# Substitutions in an antibody Fv against a Eubacteriales response regulator

The target is a response regulator from Eubacteriales, possibly a single domain of it: MNILVIDNDPAELERLTACLQEKGADVKVTAFTDPLLAVKYGYNNPVDVVYAKTDMRGLGGEDVARLLRNIHPDIRIELQDT

The starting Fv, numbered sequentially along each chain, is: VH: EVQLVESGGGLVQPGGSLRLSCAASEFTFSSYHMSWVRQAPGKGLEWVSVITNLGVTYYADSVKGRFTISRDNSKNTLYLQMNSLRAEDTGVYYCARDDELYLGYWGQGTLVTVSS VL: DIQMTQSPSSLSASVGDRVTITCQASQDIGKIFNWYQQKPGKAPKLLIFDGSTLQTGVPSRFSASGSGTDFTFTISSLQPEDIATYYCHQGFSRPTTFGQGTRLEIK

The two are predicted to dock like this:
């Protein structure tokens, strides 16, 4: 399962990444502080689930979700408010 | 280098049909979204349609219901079926590789003229 | 739909001049903003993507800046081969849209 995690705050990104990696050995977590780089990653790579902060600099989590669904129509989106 | 070559343009009467083709090479065609963009004589660029790498389609409102975008990944070919053509559809039609955020590579275009 | 308003619509300059073209988006689009060059009788060519990143092979005299709604494209020293129409473009939302173009001529 390929998981993409996006949060401008590196400390919160690291905490969520560690949490998600503990879900199982078949989980691959890829993390970005820059939402634009995350969208570009998703264009070229498999992504099953996205965890994205709703409010981010440059590109908010809802816009990330919309752009990634253009690439991965069945992608699961988990917006984070904190 | 990415190569895109359009064909199938020509002169057609209003209400007529044309099918455009775009032959792609020098990249993994099946991995990319593909778009059509048109340009009326002396005018700017207008996005027409996209087909995703998974076959999902989107259209500009001006062509919706009249144009159909499709692809054949086994032939590395993009198509645009244009039905019920109008004079305002006249222009050069470009095939472009769509990197979602920008249109990275363009063909040289094929001219479509819709005139009585 | 996101409207892209480009200025000026045409411009004449001498070789060696600094040329500036501006574009304004009708809403905040971050850096999902691109510039294309179209030489007479030719297809458009991507010059700059993601607001400021030069495409491979594009000379360093071309640059761009901006984020949000206001964007600037610059040619630091105009060359004869830069005669073209320049288009700004947003990839933020479908339908993707272009500015109306700036026709650049050499005096």

Every structure and binding outcome described here is a computational prediction rather than a measurement.

## VH His33Arg/Glu100Met and VL Asp50Asn

VH His33 lies against target Tyr43 and forms a backbone hydrogen bond with it, while VH Glu100 contacts Tyr43, Leu67 and Ile71. VL Asp50 touches Leu36 and makes a salt bridge with Lys40.

Predicted affinity after these substitutions is sharply reduced, and the starting design remains the template. The mutant cannot be placed reliably on the target. Losing the salt bridge or crowding Tyr43 with arginine could be responsible, but the three changes cannot be separated.

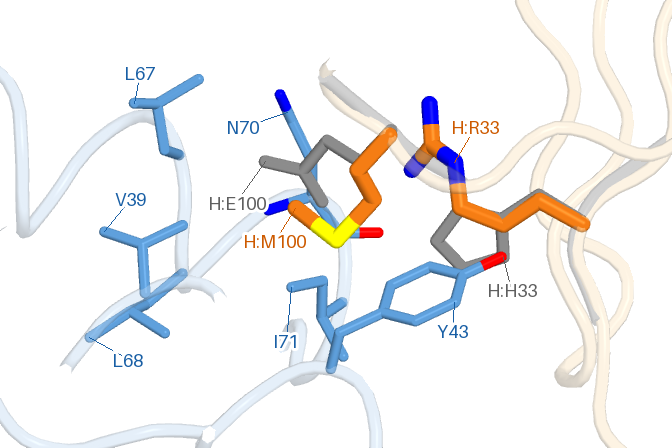
VH His33Arg/Glu100Met laid onto the template's pose near target Tyr43, Leu67 and Ile71, with old side chains gray, new ones orange and target residues blue. These views use one predicted model apiece and draw its polar contacts as dashes; some don't hold up in repeat predictions, and the text doesn't count them.

## VH Asn53Tyr/Leu103Phe and VL Ser93Asn

VH Asn53, in CDR-H2, only grazes target Ile71, and VL Ser93, in CDR-L3, only grazes Arg66. VH Leu103 has no stable target contact.

When these substitutions enter the template, predicted binding improves, and all three are carried forward. Tyr53 rests against target Asn44, Asn93 touches and hydrogen-bonds to Arg66, and Phe103 stays off the target. Elsewhere, VH His33 gains a hydrogen bond to the Tyr43 backbone and VH Val56 meets Pro73, while the binder loses some packing on Tyr43, Leu67 and Leu36. Longer side chains probably turn marginal contacts into useful ones, though no single substitution can be credited.

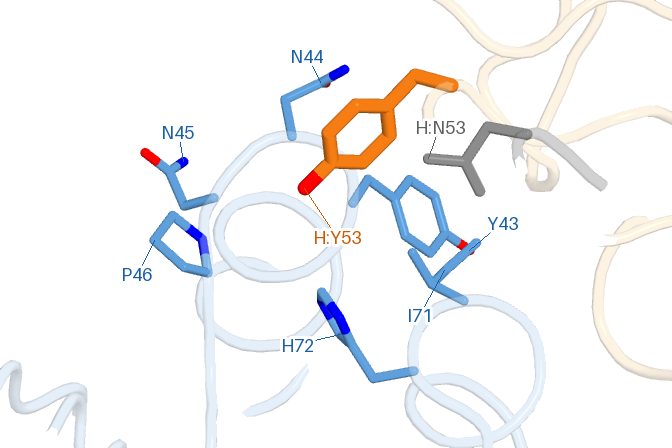
VH Asn53Tyr beside target Tyr43, Asn44 and Ile71.

## VH Glu100Ala

In the current template, VH Glu100 of CDR-H3 contacts target Tyr43 and Asn70 and hydrogen-bonds to the latter.

Following Glu100Ala, the Fv is predicted to bind more strongly, and this mutant becomes the template. Ala100 sits against target Lys40, while VL Arg94 stops packing against Asn70 but keeps its hydrogen bond. Partly burying a carboxylate may have cost more than glutamate's contacts repaid, whereas a methyl group sheds water cheaply.

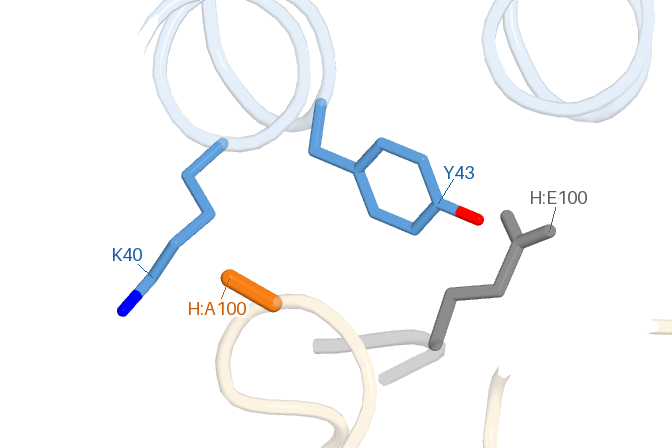
VH Glu100Ala near target Lys40 and Tyr43, with the old binder laid onto the new pose.

## VL Arg94Asn

VL Arg94, in CDR-L3, hydrogen-bonds to Asn70 on a target helix.

The binding prediction for Arg94Asn is a loss, so arginine stays. Asn94 only brushes Asn70. Although asparagine can donate hydrogen bonds, it is probably too short to make this one.

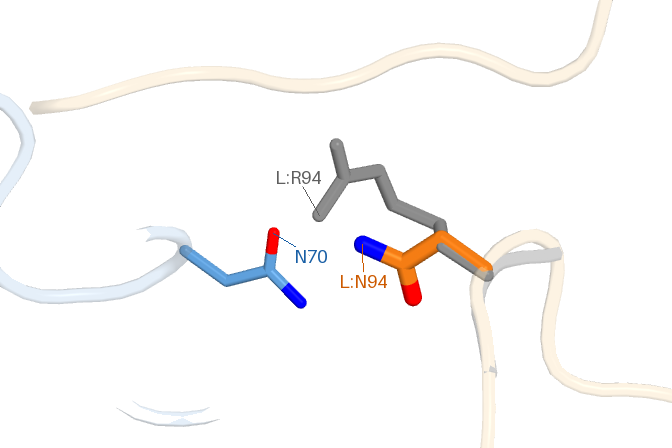
VL Arg94Asn beside target Asn70.

## VH Tyr102Pro

VH Tyr102, in CDR-H3, makes only glancing contact with target Lys40.

Swap in proline and the mutant is expected to bind much like the template, which is retained. Pro102 is equally peripheral to Lys40. The aromatic ring appears to contribute little, and the loop seems to tolerate proline's restricted backbone here.

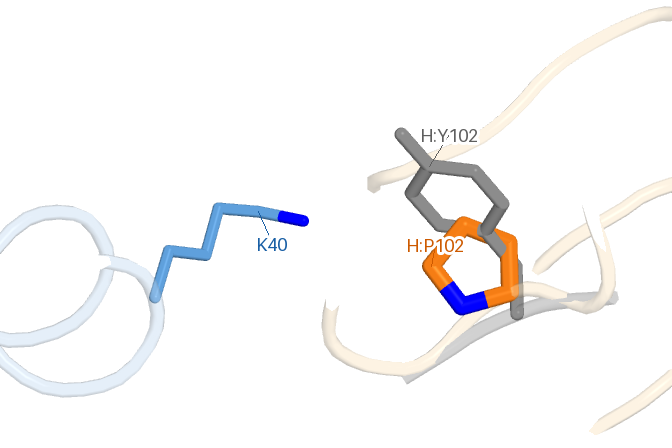
VH Tyr102Pro near target Lys40.

## VL Ile32Phe

VL Ile32, in CDR-L1, makes hydrophobic contact with target Leu36 and Leu59.

Computed affinity after Ile32Phe is greatly reduced, and the substitution is dropped. No dependable binding arrangement emerges. Both side chains are nonpolar, so shape is the likely problem: a rigid ring may not fit where isoleucine nestles against the two leucines.

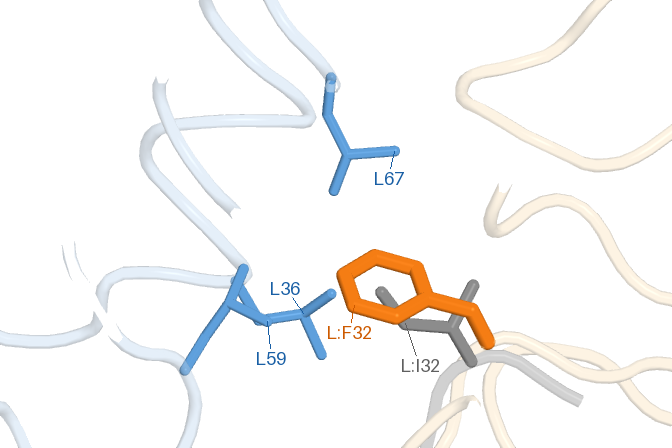
VL Ile32Phe near target Leu36, Leu59 and Leu67.

## VL Arg94Glu

VL Arg94 still supplies its hydrogen bond to target Asn70.

When glutamate is introduced here, modelled binding declines steeply, and the template stands. Glu94 scarcely reaches Asn70, and VH His33 loses its hydrogen bond to the Tyr43 backbone. As with asparagine, a shorter side chain forfeits arginine's bond, and the charge reversal may unsettle the wider interface too.

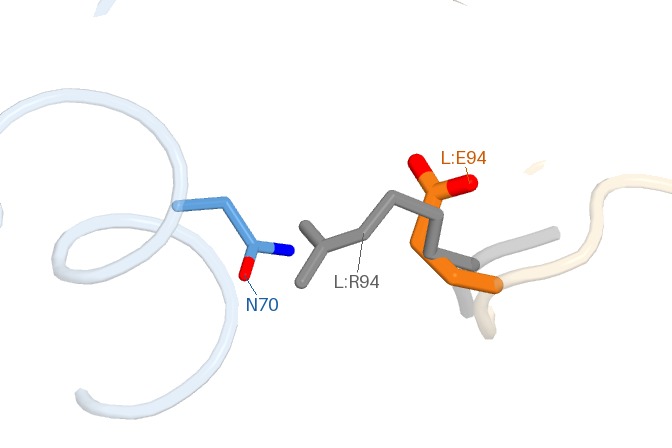
VL Arg94Glu beside target Asn70.

## VL Gly51Ala

VL Gly51, next to Asp50 in CDR-L2, has no persistent contact with the target.

Following Gly51Ala, the Fv is modelled as binding more strongly, and alanine joins the template. Ala51 also stays clear of the target, so contacts do not explain the gain. One possibility is that replacing flexible glycine steadies the loop that presents Asp50 to target Lys40.

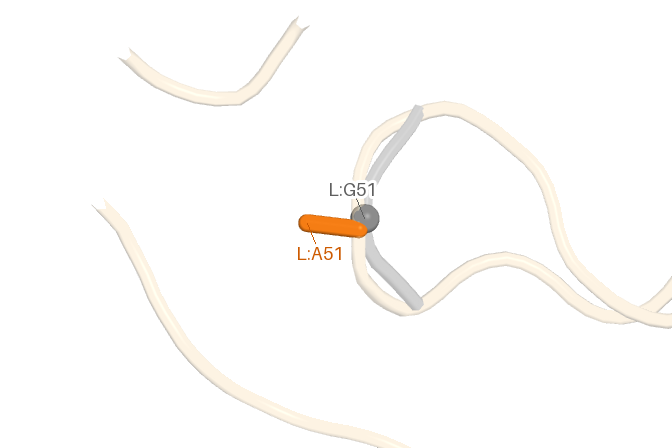
VL Gly51Ala, with no target residue close enough to be drawn.

## VH Asp98Glu

VH Asp98, in CDR-H3, now only skims target Tyr43.

The binding prediction for Asp98Glu is essentially no change, and aspartate is kept. The longer Glu98 lies against Tyr43 and hydrogen-bonds to it, and VL Arg94 regains its packing on Asn70. These additions bring no clear benefit, perhaps because desolvating and ordering glutamate offsets them.

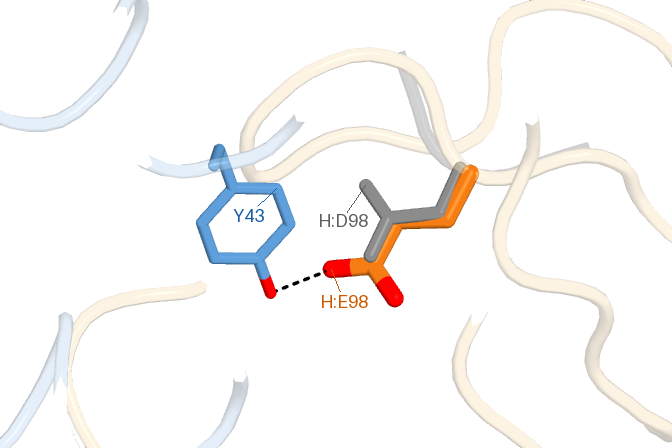
VH Asp98Glu beside target Tyr43.

## VH His33Phe and VL Ile32Leu/Phe92Val

VH His33 contacts target Tyr43 and Ile71 and hydrogen-bonds to the Tyr43 backbone. VL Ile32 touches Leu36. VL Phe92 covers Asp63 and Arg66, with a backbone hydrogen bond to Arg66.

Swap in all three and the mutant ends up a far weaker predicted binder, so none is adopted. Its position on the target is too uncertain to assign contacts. Phenylalanine cannot reproduce histidine's side-chain hydrogen bonding, leucine branches differently from isoleucine, and valine covers less surface than a ring. Any of these could contribute.

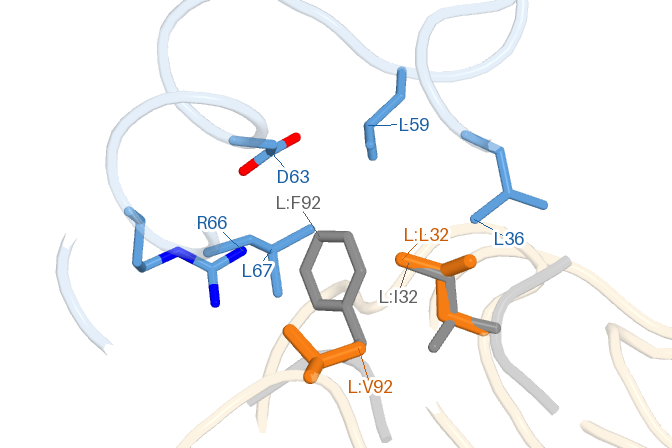
VL Ile32Leu/Phe92Val near target Leu36, Asp63 and Arg66.

## VH Ala100Pro and VL Asn93Ser/Arg94Ile

VH Ala100 rests against target Lys40 and forms a backbone hydrogen bond with it. VL Asn93 and Arg94 hydrogen-bond to Arg66 and Asn70, respectively.

Expected affinity after these substitutions is much reduced, and the template is kept. Pro100 contacts Lys40 and Tyr43, Ser93 just grazes Arg66, and Ile94 leans on Asn70, but none retains its predecessor's hydrogen bond. Proline lacks a backbone NH, serine is short and isoleucine is nonpolar. Packing apparently cannot replace these polar links, although each substitution's share is unknown.

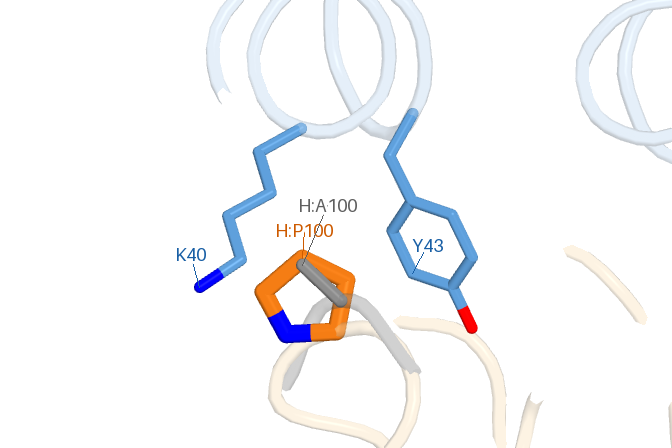
VH Ala100Pro beside target Lys40 and Tyr43.

## VH Tyr102Asp

VH Tyr102 remains at the fringe of the interface, lightly touching target Lys40.

When aspartate is introduced, predicted binding declines markedly, so tyrosine stays. Asp102 finds no stable target contact, despite the nearby lysine. VH Ala100 loses its packing on Lys40, and VH Ser31 and Tyr53 lose their contacts with Asn44. Since proline is tolerated here, the added negative charge is a likelier cause than the missing ring, perhaps by shifting CDR-H3.

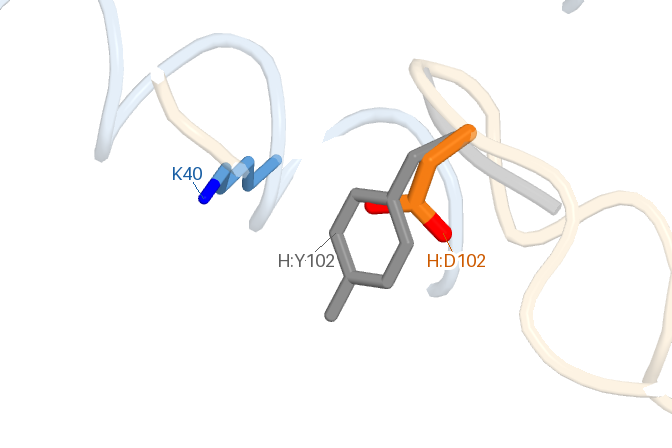
VH Tyr102Asp near target Lys40.

## VH Tyr53Phe

VH Tyr53 lies against target Asn44 and Ile71.

Following Tyr53Phe, the Fv is predicted to bind far more weakly, and the template is unchanged. Phe53 touches more of the target, adding Tyr43 and Asn45, but the backbone hydrogen bond between VH Ser31 and Asn44 disappears. The hydroxyl has no evident target partner, so the contacts explain this only partly. It may keep the ring suitably oriented beside these polar asparagines.

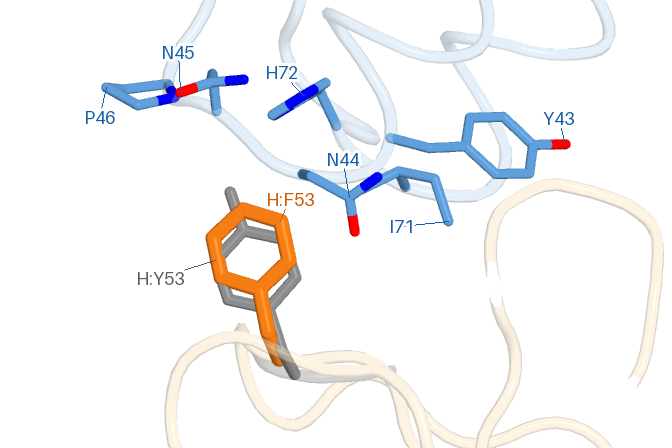
VH Tyr53Phe near target Tyr43, Asn44, Asn45 and Ile71.

## VL Arg94Asn with Ala51 present

The template now includes VL Ala51, and VL Arg94 still hydrogen-bonds to target Asn70.

The binding prediction for Arg94Asn in this background is a large loss, and arginine is retained. Asn94 again makes only fleeting contact with Asn70, consistent with insufficient reach. The contacts do not show why the penalty is greater this time.

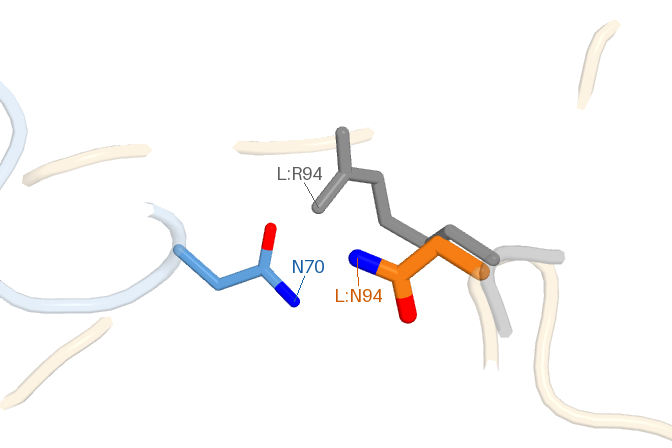
VL Arg94Asn next to target Asn70.

## VL Lys31Leu

VL Lys31, in CDR-L1, has no lasting contact with the target.

Swap in leucine and the mutant is expected to bind about as well as the template, so it is not carried forward. Leu31 brushes target Leu36, probably burying too little nonpolar surface to matter.

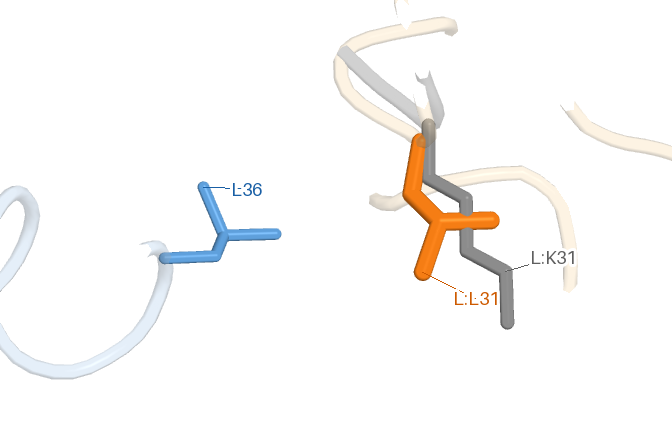
VL Lys31Leu near target Leu36.

## The resulting design and what the target favors

The best design carries VH Asn53Tyr/Glu100Ala/Leu103Phe and VL Gly51Ala/Ser93Asn. It has a confidently modelled interface and is predicted to bind far better than the starting Fv.

Its sequence is: VH: EVQLVESGGGLVQPGGSLRLSCAASEFTFSSYHMSWVRQAPGKGLEWVSVITYLGVTYYADSVKGRFTISRDNSKNTLYLQMNSLRAEDTGVYYCARDDALYFGYWGQGTLVTVSS VL: DIQMTQSPSSLSASVGDRVTITCQASQDIGKIFNWYQQKPGKAPKLLIFDASTLQTGVPSRFSASGSGTDFTFTISSLQPEDIATYYCHQGFNRPTTFGQGTRLEIK

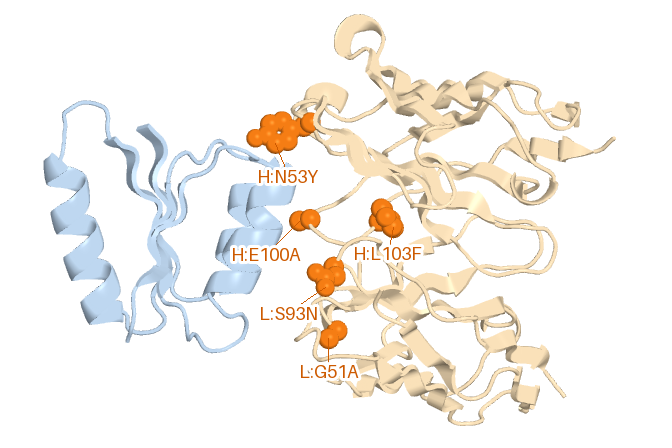
The whole final complex, with the target pale blue, the binder pale orange and side chains that differ from the start as orange spheres.

The predictions favor a binder that combines close packing with well-placed hydrogen bonds across two helical stretches of the target. On the first, Leu36 suits a compact hydrophobic partner, VL Ile32. Lys40 pairs with the acidic VL Asp50 and the small VH Ala100. Tyr43 is held by VH His33, which offers both a ring and a hydrogen bond, and by VH Leu101. Asn44 meets VH Ser31 and Tyr53, whose hydroxyl appears important.

On the second stretch, Asp63 and Arg66 take the aromatic VL Phe92, with VL Asn93 hydrogen-bonding to Arg66. Asn70 favors a long donor, VL Arg94, alongside VH Tyr58, which bonds to its backbone. VH His33 and Tyr53 cover Ile71, and VH Val56 touches Pro73 in the following loop. Away from the target, alanine is preferred to glycine at VL 51.

The predictions argue against phenylalanine at VL 32 or VH 53, shorter replacements for VL Arg94, and acidic side chains at VH 100 or 102. They also caution against judging a substitution by added contacts alone, since mutants that touch more of the target can fare no better, or much worse.